# Study Guide: Antibody Replacements Against a Eubacteriales Sporulation Protein

The target is a sporulation protein from Eubacteriales, and the sequence shown may be only one domain of it. The binder is an antibody Fv, a heavy-chain variable domain paired with a light-chain one. Structures and binding changes alike come from computation, and no measurement has confirmed them. Whether any of these designs really binds is unknown.

Target sequence: MANKIKTTAVSAMKLPRDVCMGEALVSMEGRHSLVIENYRNILLYTENEVKIQARTCKISVRGKGLSIQYYDKEEMKITGRIASVEMDAI

Starting design: VH: QVQLVQSGAEVKKPGSSVKVSCKASGDTFSTLGFSWVRQAPGQGLEWMGGIYVDADYPNYAPKFQDTVTITADKSTNTVYMEMRSLRSEDTAVYYCASFSMSPDDPGGMGPWGQGTLVTVSS VL: QSALTQPASVSGSPGQSITISCTGTSSDIGYFGFVSWYQQHPGKAPKLMIFDVSKRPSGVSNRFSGSKSGNTASLTISGLQVEDEADYYCSSFSLKLADAVFGGGTKLTVL

This is the structural model for those sequences.
Amino acid sequence: MANKIKTTAVSAMKLPRDVCMGEALVSMEGRHSLVIENYRNILLYTENEVKIQARTCKISVRGKGLSIQYYDKEEMKITGRIASVEMDAI
Amino acid sequence: QVQLVQSGAEVKKPGSSVKVSCKASGDTFSTLGFSWVRQAPGQGLEWMGGIYVDADYPNYAPKFQDTVTITADKSTNTVYMEMRSLRSEDTAVYYCASFSMSPDDPGGMGPWGQGTLVTVSS
Amino acid sequence: QSALTQPASVSGSPGQSITISCTGTSSDIGYFGFVSWYQQHPGKAPKLMIFDVSKRPSGVSNRFSGSKSGNTASLTISGLQVEDEADYYCSSFSLKLADAVFGGGTKLTVL
């Protein structure tokens, strides 16, 4: 059997849901990995910024070497040197 | 759905500029991206660049980086492509097309505008 | 960014299936999965037929299908009809820089 152990030690840090978005959940693992759940649309994707539309806010992930490792209907994973995560109301 | 209507055909002299408009109908303009694609007579499709509307962030193919400016006006739901220092080889049909980056509809270019013929001749 | 390679022309008879290839690099086609196909009739704007390698927009016939193997994407048209005679373009989209490239196009003739 190949490596059966999934990473069960999931995120080390999470933003409070009530602060951000009503529905979206942002989880970080260190400064190199971030998972956004329940997003609606990608509004910008560059190596320095990934901007996401959530139900009640926009989430801007800024840094260097940013890459969307995967995304589907439930979540997306962003990797790179994450410098900031900013939530803009509206 | 979104419909795209472009400005009319233009005849230009070498060295001049042209600004083509692309007006979007519907209520999702700010969440869309738009691409500009040209097609010279008898030739294939050539991607020129595009814009992420919400971020007001244009991207250009390297060939066009110095001569093309792409902008969006959210108040009129219109995207513009301006090309400067026109040459006869810039004679082409210029298309705008929209794209979405939602998880259910990633990345395809459609719908398309009807095209704008720009003729550059002496 | 590399140009995508398509055959200049293909032909088929009504009722046949035909396949159009689109070959790029691993950075264009191999890992990203954002390959799209466009149909263009003379004098008309292109029409999106396939996106994300194999997905069809609403209103596109299931006679059109897409696939990818290695660095080659393929468009297959089954049950060929005279109306399918057109130019077909593949395109790939690089997520990281929002760069797009088109293949050179393939003229499909229905005989």
């Amino acid at each position: 059997m190949a490596n059966k152990i999934k990473t069960t030690a999931v995120s080390a840090m999470k933003l409070p849901r009530d602060v951000c978005m009503g529905e979206a959940l942002v989880s970080m693992e260190g400064r190199h990995s971030l998972v956004i759940e329940n997003y609606r649309n990608i509004l910008l994707y560059t190596e320095n910024e990934v901007k996401i539309q959530a139900r009640t806010c926009k989430i801007s992930v800024r840094g260097k070497g940013l890459s969307i490792q995967y995304y589907d209907k439930e979540e997306m994973k962003i990797t790179g040197r994450i410098a900031s995560v900013e939530m803009d109301a509206i | 759905q979104v419909q795209l209507v472009q400005s009319g055909a233009e005849v230009k002299k070498p060295g001049s500029s042209v600004k083509v408009s692309c007006k979007a109908s519907g209520d999702t303009f700010s969440t869309l991206g738009f691409s500009w694609v040209r097609q010279a007579p008898g030739q294939g499709l050539e991607w020129m660049g595009g814009i992420y509307v919400d971020a007001d962030y244009p991207n250009y193919a390297p060939k066009f980086q110095d001569t093309v400016t792409i902008t969006a006006d959210k108040s009129t739901n219109t995207v513009y492509m301006e090309m400067r220092s026109l040459r006869s080889e810039d004679t082409a049909v210029y298309y705008c097309a929209s794209f979405s980056m939602s998880p259910d509809d990633p990345g395809g270019m459609g719908p398309w505008g009807q095209g704008t013929l720009v003729t550059v001749s002496s | 960014q590399s140009a995508l390679t398509q055959p200049a022309s293909v032909s088929g008879s009504p009722g046949q299936s035909i396949t159009i290839s689109c070959t790029g690099t691993s950075s264009d086609i191999g890992y990203f999965g954002f390959v799209s196909w466009y149909q263009q009739h003379p004098g008309k704007a292109p029409k999106l037929m396939i996106f994300d390698v194999s997905k069809r927009p609403s209103g596109v016939s299931n006679r059109f299908s897409g696939s990818k193997s290695g660095n080659t994407a393929s468009l297959t048209i089954s049950g060929l009809q005279v109306e399918d005679e057109a130019d077909y373009y593949c395109s790939s989209f690089s997520l990281k820089l929002a760069d797009a490239v088109f293949g050179g196009g393939t003229k499909l003739t229905v005989l």

Residue numbers run sequentially along each chain, so they are not standard antibody numbering.

In the starting model, the antibody sits on the target's strand residues 40–46, with K51, K58, Y71 and nearby loops around them. Heavy-chain CDR-H2 covers the leucines: Y52 packs on target L43 and L44, A55 on L44, and Y57 on L44 and T46, while D54 forms salt bridges with target K51 and K58. In CDR-H3, M101 pairs backbone to backbone with target I42, P103 rests on Y39, and D104 forms a salt bridge with K73. The light chain adds F34 against target Y71 and K96 against E47.

Each candidate below changes the parent, meaning the best design so far. A candidate becomes the new parent only if it is predicted to bind better.

## 1. Heavy-chain G107I

Problem: Heavy-chain G107, in CDR-H3, makes no steady contact with the target. Does G107I leave binding unchanged?

Solution: No, predicted binding goes up, and I107 is carried into the parent. The isoleucine packs on target Y71, taking over from light-chain F34, which lets go of it. Elsewhere, heavy-chain Y52 gains a hydrogen bond to the backbone of target Y45, M101 reaches L43, and light-chain K96 forms a salt bridge with E47. A likely reason is that a greasy side chain now covers an aromatic ring where glycine offered nothing.

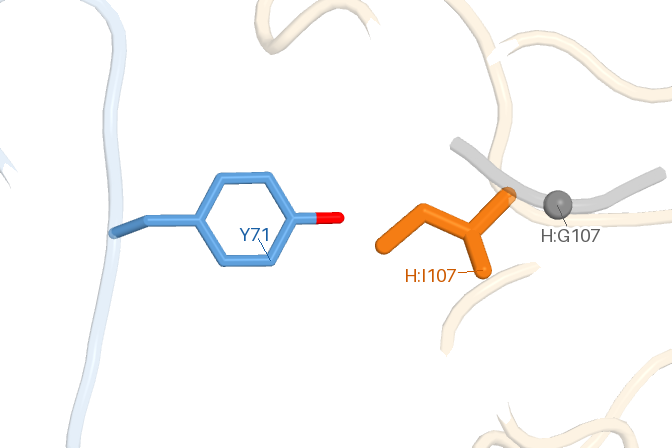
Close-up of heavy-chain G107I beside target Y71, with the old side chain in gray, the new one in orange and the target residue in blue. Dashes in these pictures mark polar contacts in a single prediction; the text counts only contacts that most of the models share.

## 2. Heavy-chain D54W

Problem: Heavy-chain D54, in CDR-H2, packs on target L43 and forms salt bridges with K51 and K58. Does D54W do anything to binding at all?

Solution: Yes, it is predicted to weaken it, so D54 stays. The tryptophan still lies against L43, K51 and K58, but it carries no charge to pair with the two lysines. The salt bridge between heavy-chain D104 and target K73 also disappears, while S102 gains a backbone hydrogen bond to N41. The loss of negative charge beside two positive residues probably outweighs the larger surface.

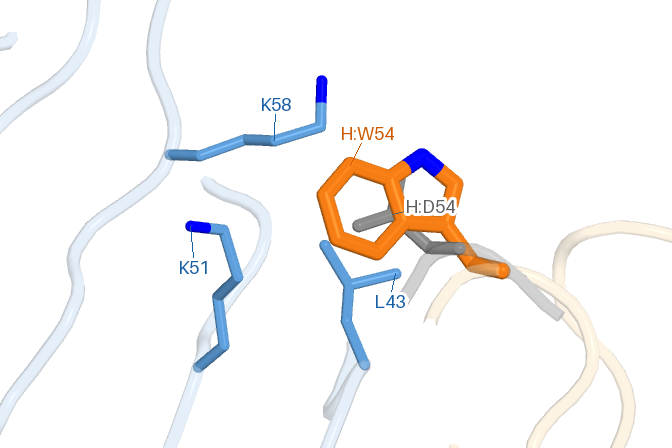
Close-up of heavy-chain D54W with target L43, K51 and K58.

## 3. Heavy-chain Y52R with S100Y

Problem: Heavy-chain Y52, in CDR-H2, packs on target L44, and its side chain hydrogen-bonds to the backbone of Y45. S100, in CDR-H3, only grazes N41. If Y52R and S100Y were made together, would you call the result a stronger or weaker binder?

Solution: Weaker, and by a wide margin, according to the prediction. The parent is unchanged. The model finds no dependable placement for this candidate, so its new contacts cannot be read. Swapping an aromatic ring for a charged chain beside a leucine may well contribute, but the two replacements came together and neither can be blamed alone.

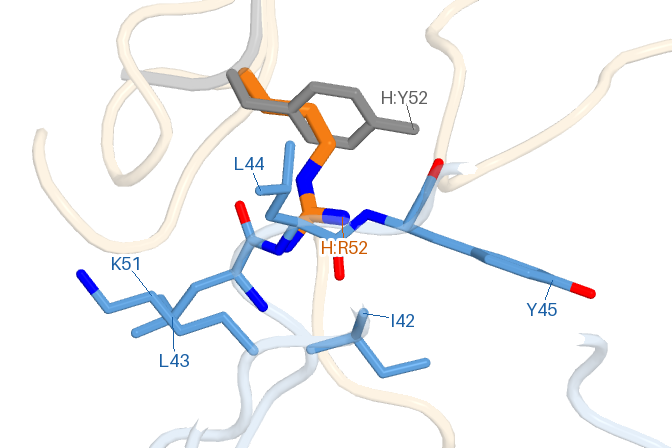
Heavy-chain Y52R laid onto the earlier design's pose, with target I42, L43, L44, Y45 and K51.

## 4. Heavy-chain M101Q

Problem: Heavy-chain M101, in CDR-H3, packs on target I42 and L43 and pairs backbone to backbone with I42. Kindly let me know what you would expect M101Q to do to the strength of binding, if anything.

Solution: Probably weaken it, since the predicted drop is large. M101 remains in the parent. No reliable pose emerges, so the fate of the backbone pairing is unknown. Glutamine is about as long as methionine but polar, which plausibly suits the neighboring isoleucine and leucine poorly.

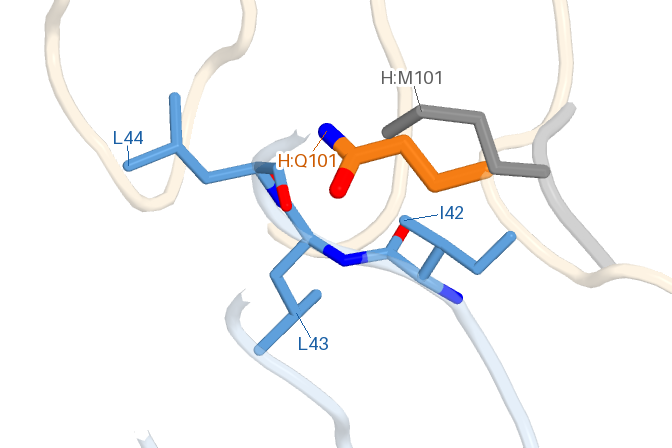
Heavy-chain M101Q laid onto the earlier design's pose, with target I42, L43 and L44.

## 5. Light-chain L95I with L97I

Problem: Both residues sit in light-chain CDR-L3. L95 packs on target Y71, while L97 pairs backbone to backbone with Y45 and packs on T46. Should I expect L95I and L97I together to leave binding to the target intact, or change it?

Solution: Change it, for the worse, by prediction, so both leucines stay. Yet the modelled contacts look healthy: I95 touches Y45 as well as Y71, I97 keeps everything L97 had, and heavy-chain S102 gains a backbone hydrogen bond to N41. The contacts do not explain the decline, and the pair cannot be separated.

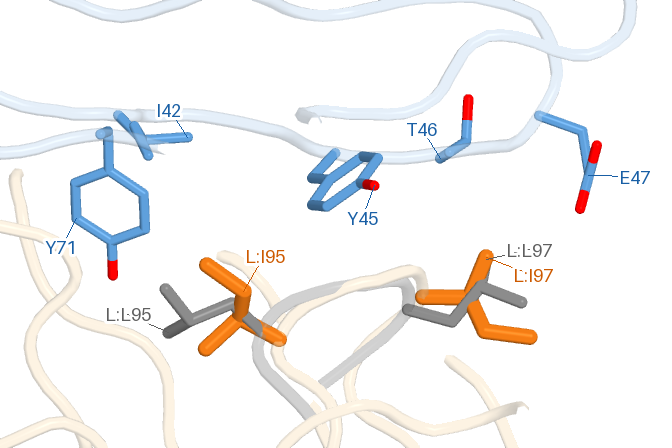
Close-up of light-chain L95I and L97I with target I42, Y45, T46, E47 and Y71.

## 6. Light-chain K96N

Problem: Light-chain K96, in CDR-L3, packs on target Y45 and E47, forms a salt bridge with E47, and hydrogen-bonds through its side chain to the backbone of L66. Is the K96N variant worth synthesizing if my goal is tighter binding?

Solution: No, it is predicted to bind worse, and K96 stays. N96 keeps only the packing on Y45. Neighboring L97 loses its backbone pairing with Y45 and its contact with T46, and heavy-chain M101 no longer reaches L43. Asparagine is shorter and uncharged, so it likely cannot replace lysine's reach or its attraction to the glutamate.

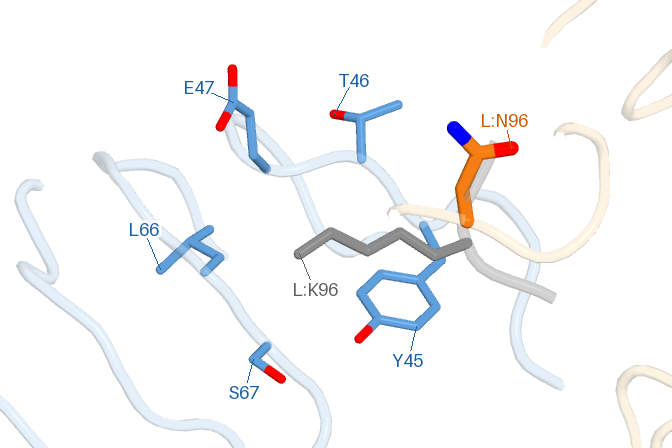
Close-up of light-chain K96N with target Y45, T46, E47, L66 and S67.

## 7. Heavy-chain T31S

Problem: Heavy-chain T31, in CDR-H1, packs on target L43. Does T31S leave binding unchanged?

Solution: No, predicted binding goes down sharply, and T31 is retained. The candidate has no trustworthy pose from which to read new contacts. Serine lacks threonine's methyl group, which would trim the packing on L43, but so small a loss hardly accounts for so large a predicted fall.

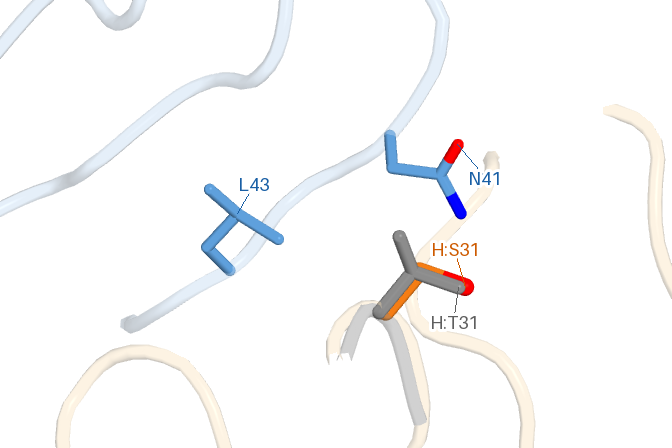
Heavy-chain T31S laid onto the earlier design's pose, with target N41 and L43.

## 8. Heavy-chain D54L

Problem: Heavy-chain D54 still packs on target L43 and forms salt bridges with K51 and K58. Does D54L do anything to binding at all?

Solution: Yes, it is predicted to weaken it greatly, so the aspartate stays again. The new contacts cannot be read with confidence. Leucine is greasy and uncharged, so it cannot form salt bridges with the two lysines. That is a likely part of the problem, and it agrees with the predicted loss for tryptophan here.

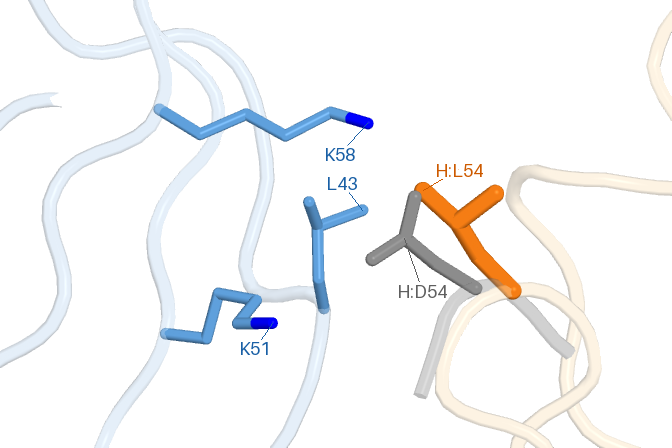
Close-up of heavy-chain D54L with target L43, K51 and K58.

## 9. Heavy-chain M101Y

Problem: Heavy-chain M101 packs on target I42 and L43 and shares a backbone pairing with I42. If M101Y were made, would you call the result a stronger or weaker binder?

Solution: Weaker, with a large predicted drop, and M101 remains. Again the placement is too uncertain to describe new contacts. Tyrosine is bulkier than methionine, and there may be little room for it so close to the strand.

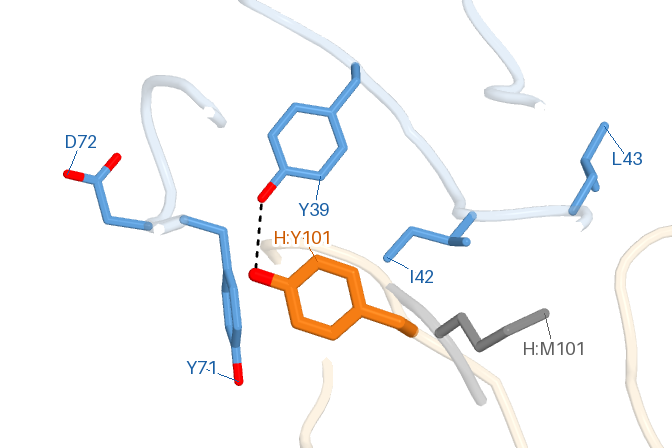
Close-up of heavy-chain M101Y with target Y39, I42, L43, Y71 and D72.

## 10. Heavy-chain P103S with I107T

Problem: Both lie in CDR-H3. In the parent, heavy-chain P103 packs on target Y39, Y71, D72 and K73, and I107 packs on Y71. Kindly let me know what you would expect P103S and I107T together to do to the strength of binding, if anything.

Solution: Probably weaken it, and heavily, on the computed evidence. P103 and I107 both stay. No firm pose is available for either new residue. Both replacements put smaller or more polar side chains near target Y71, which may cost packing, but their separate effects are unknown.

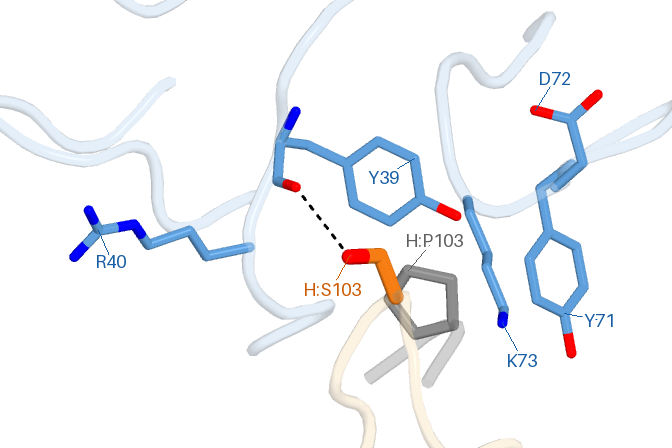
Close-up of heavy-chain P103S with target Y39, R40, Y71, D72 and K73.

## 11. Heavy-chain M101G

Problem: Heavy-chain M101 has its side chain on target I42 and L43 and its backbone paired with I42. Should I expect M101G to leave binding to the target intact, or change it?

Solution: Change it, for the better, by prediction, and G101 joins the parent. The side-chain packing goes, but the backbone pairing with I42 survives, and G101's backbone adds a hydrogen bond to N41. Heavy-chain S102 gains a backbone hydrogen bond to N41 too. Y52 now also packs on L43 but gives up its hydrogen bond to Y45. The inference is that backbone contact matters more here than a side chain.

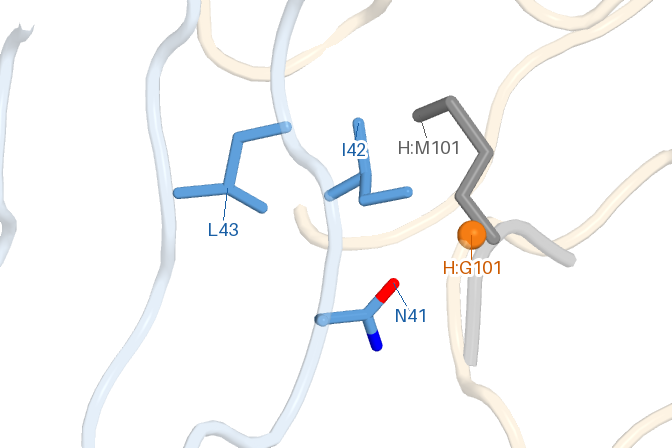
Close-up of heavy-chain M101G with target N41, I42 and L43.

## 12. Heavy-chain G101W

Problem: Heavy-chain G101 now bonds through its backbone to target N41 and I42. Is the G101W variant worth synthesizing if my goal is tighter binding?

Solution: No, it is predicted to bind far worse, and G101 stays. No settled pose shows where the tryptophan goes. Its bulk probably does not fit where glycine lets the backbone lie close to the target.

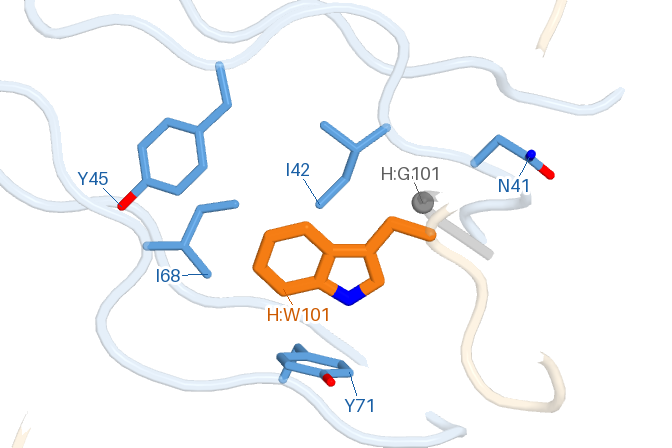
Close-up of heavy-chain G101W with target N41, I42, Y45, I68 and Y71.

## 13. Light-chain Y31E with L97N

Problem: Light-chain Y31, in CDR-L1, has no steady target contact. L97, in CDR-L3, pairs backbone to backbone with target Y45 and packs on T46. Do Y31E and L97N together leave binding unchanged?

Solution: No, predicted binding goes up, and both replacements enter the parent. E31 still touches nothing steadily. N97 keeps the backbone pairing but drops the packing on T46, and light-chain K96 loses its salt bridge with E47. On contacts alone this looks like a loss, so they do not explain the gain, nor can it be credited to either replacement.

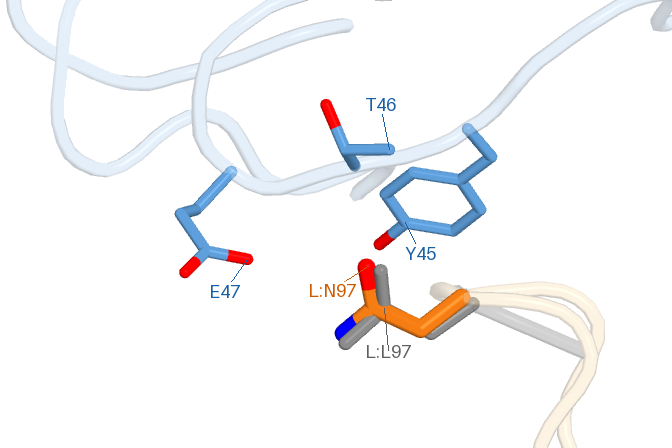
Close-up of light-chain L97N with target Y45, T46 and E47.

## 14. Light-chain L95Y

Problem: Light-chain L95, in CDR-L3, packs on target Y71. Does L95Y do anything to binding at all?

Solution: Yes, it is predicted to weaken it severely, so L95 stays. The model gives no clear position for the new ring. Tyrosine is larger than leucine and carries a polar hydroxyl, and one or both may be unwelcome here.

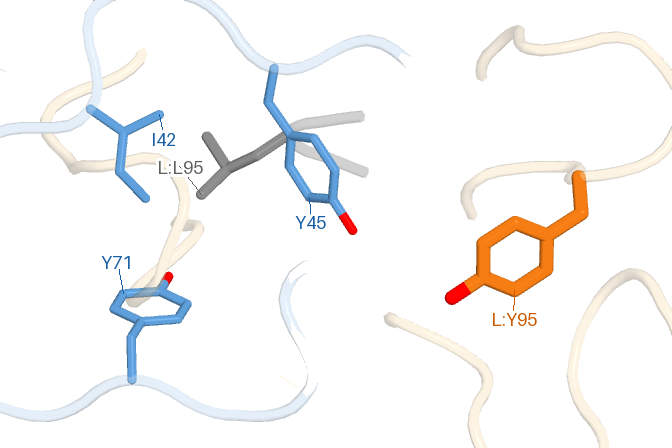
Light-chain L95Y laid onto the earlier design's pose, with target I42, Y45 and Y71.

## 15. Heavy-chain S102N with light-chain L95I

Problem: Heavy-chain S102, in CDR-H3, makes a backbone hydrogen bond to target N41, and light-chain L95 packs on Y71. If S102N and L95I were made together, would you call the result a stronger or weaker binder?

Solution: Weaker, by a large predicted margin, and both original residues remain. Neither new residue has a dependable placement. Both are modest changes in size, and the parent's contacts do not show why the drop is so large or which replacement drives it.

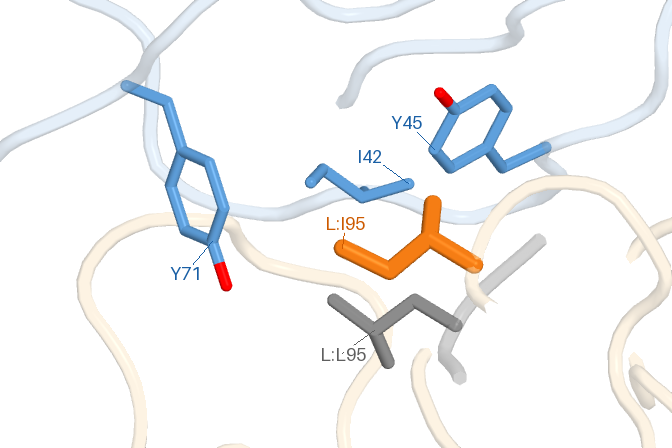
Light-chain L95I laid onto the earlier design's pose, with target I42, Y45 and Y71.

## 16. Heavy-chain G101N

Problem: Heavy-chain G101 holds target N41 and I42 through its backbone alone. Kindly let me know what you would expect G101N to do to the strength of binding, if anything.

Solution: Probably weaken it, with a large predicted loss, so glycine stays. The pose is too unsure to list contacts. Asparagine is far smaller than tryptophan, yet it fares badly as well, which suggests that even a modest polar side chain is a burden here.

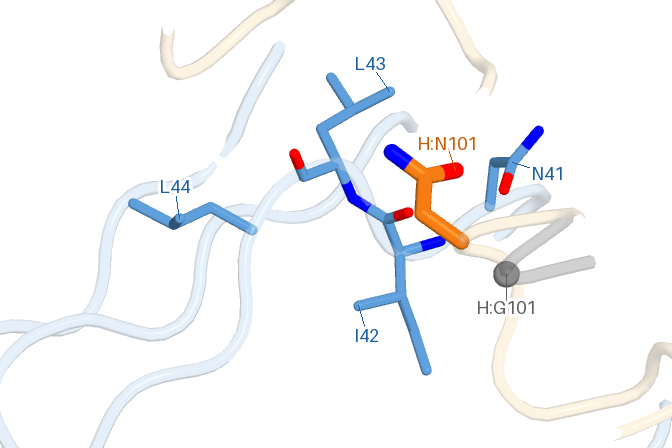
Heavy-chain G101N laid onto the earlier design's pose, with target N41, I42, L43 and L44.

## 17. Light-chain K96Y

Problem: Light-chain K96 packs on target Y45 and E47 and hydrogen-bonds through its side chain to the backbone of L66. Should I expect K96Y to leave binding to the target intact, or change it?

Solution: Change it, for the worse, and substantially, by prediction. K96 is kept. No convincing pose shows what the tyrosine touches. It lacks lysine's positive charge, a probable disadvantage beside the acidic E47.

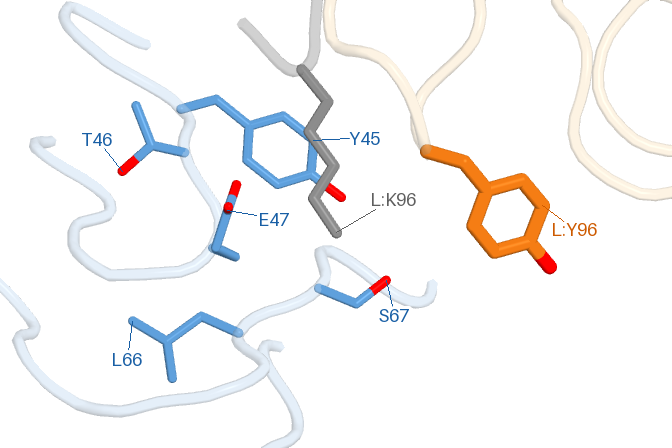
Light-chain K96Y laid onto the earlier design's pose, with target Y45, T46, E47, L66 and S67.

## The resulting design

The overall best is the parent left standing after candidate 17. It carries heavy-chain G107I and M101G with light-chain Y31E and L97N, and is predicted to bind far better than the starting design.

Final design: VH: QVQLVQSGAEVKKPGSSVKVSCKASGDTFSTLGFSWVRQAPGQGLEWMGGIYVDADYPNYAPKFQDTVTITADKSTNTVYMEMRSLRSEDTAVYYCASFSGSPDDPIGMGPWGQGTLVTVSS VL: QSALTQPASVSGSPGQSITISCTGTSSDIGEFGFVSWYQQHPGKAPKLMIFDVSKRPSGVSNRFSGSKSGNTASLTISGLQVEDEADYYCSSFSLKNADAVFGGGTKLTVL

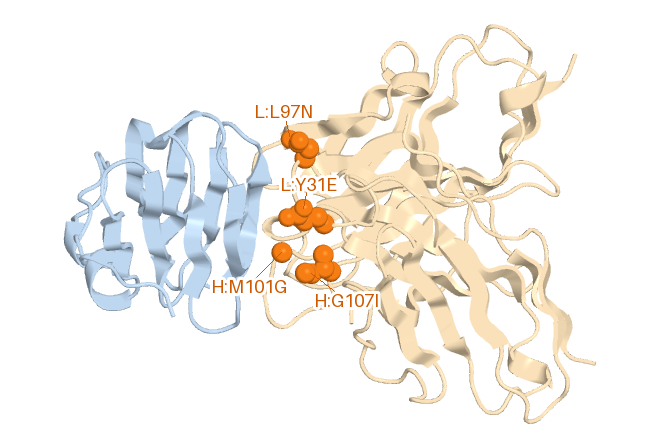
The whole final complex, with the target in pale blue, the binder in pale orange, and the side chains that differ from the start as orange spheres.

## What this target wants from a binder

The predictions favor a negative charge facing target K51 and K58. Heavy-chain D54 supplies it, and both uncharged replacements, tryptophan and leucine, are predicted to do worse. Opposite E47, they favor a long, positive side chain: light-chain K96 outperforms asparagine and tyrosine, even though its salt bridge is not present in every model.

Along target N41 and I42, they favor close backbone contact with minimal side chain. At heavy-chain 101, glycine is predicted to beat methionine, while glutamine, tyrosine, tryptophan and asparagine all fall well short of the parent they replace.

Around target L43 and L44, the final model relies on heavy-chain T31, Y52, A55 and Y57. Even T31S is predicted to be costly. Y52R also goes badly, though only alongside S100Y, so keeping the aromatic ring is sensible rather than proven.

Near target Y71, greasy side chains look favorable. Heavy-chain I107 improves on glycine, and P103 packs nearby, but their joint replacement leaves their separate importance open. Light-chain L95 is best left as leucine: tyrosine alone is predicted to do much worse, and isoleucine appears only in losing pairs. Heavy-chain D104 offers a useful charge to target K73, but no replacement tests it.

At light-chain 97, the backbone pairing with target Y45 is present in the final model. Asparagine is acceptable there together with E31, though its own contribution is unknown. Above all, the predictions advise against removing the charges that face K51, K58 and E47, or adding a side chain at heavy-chain G101.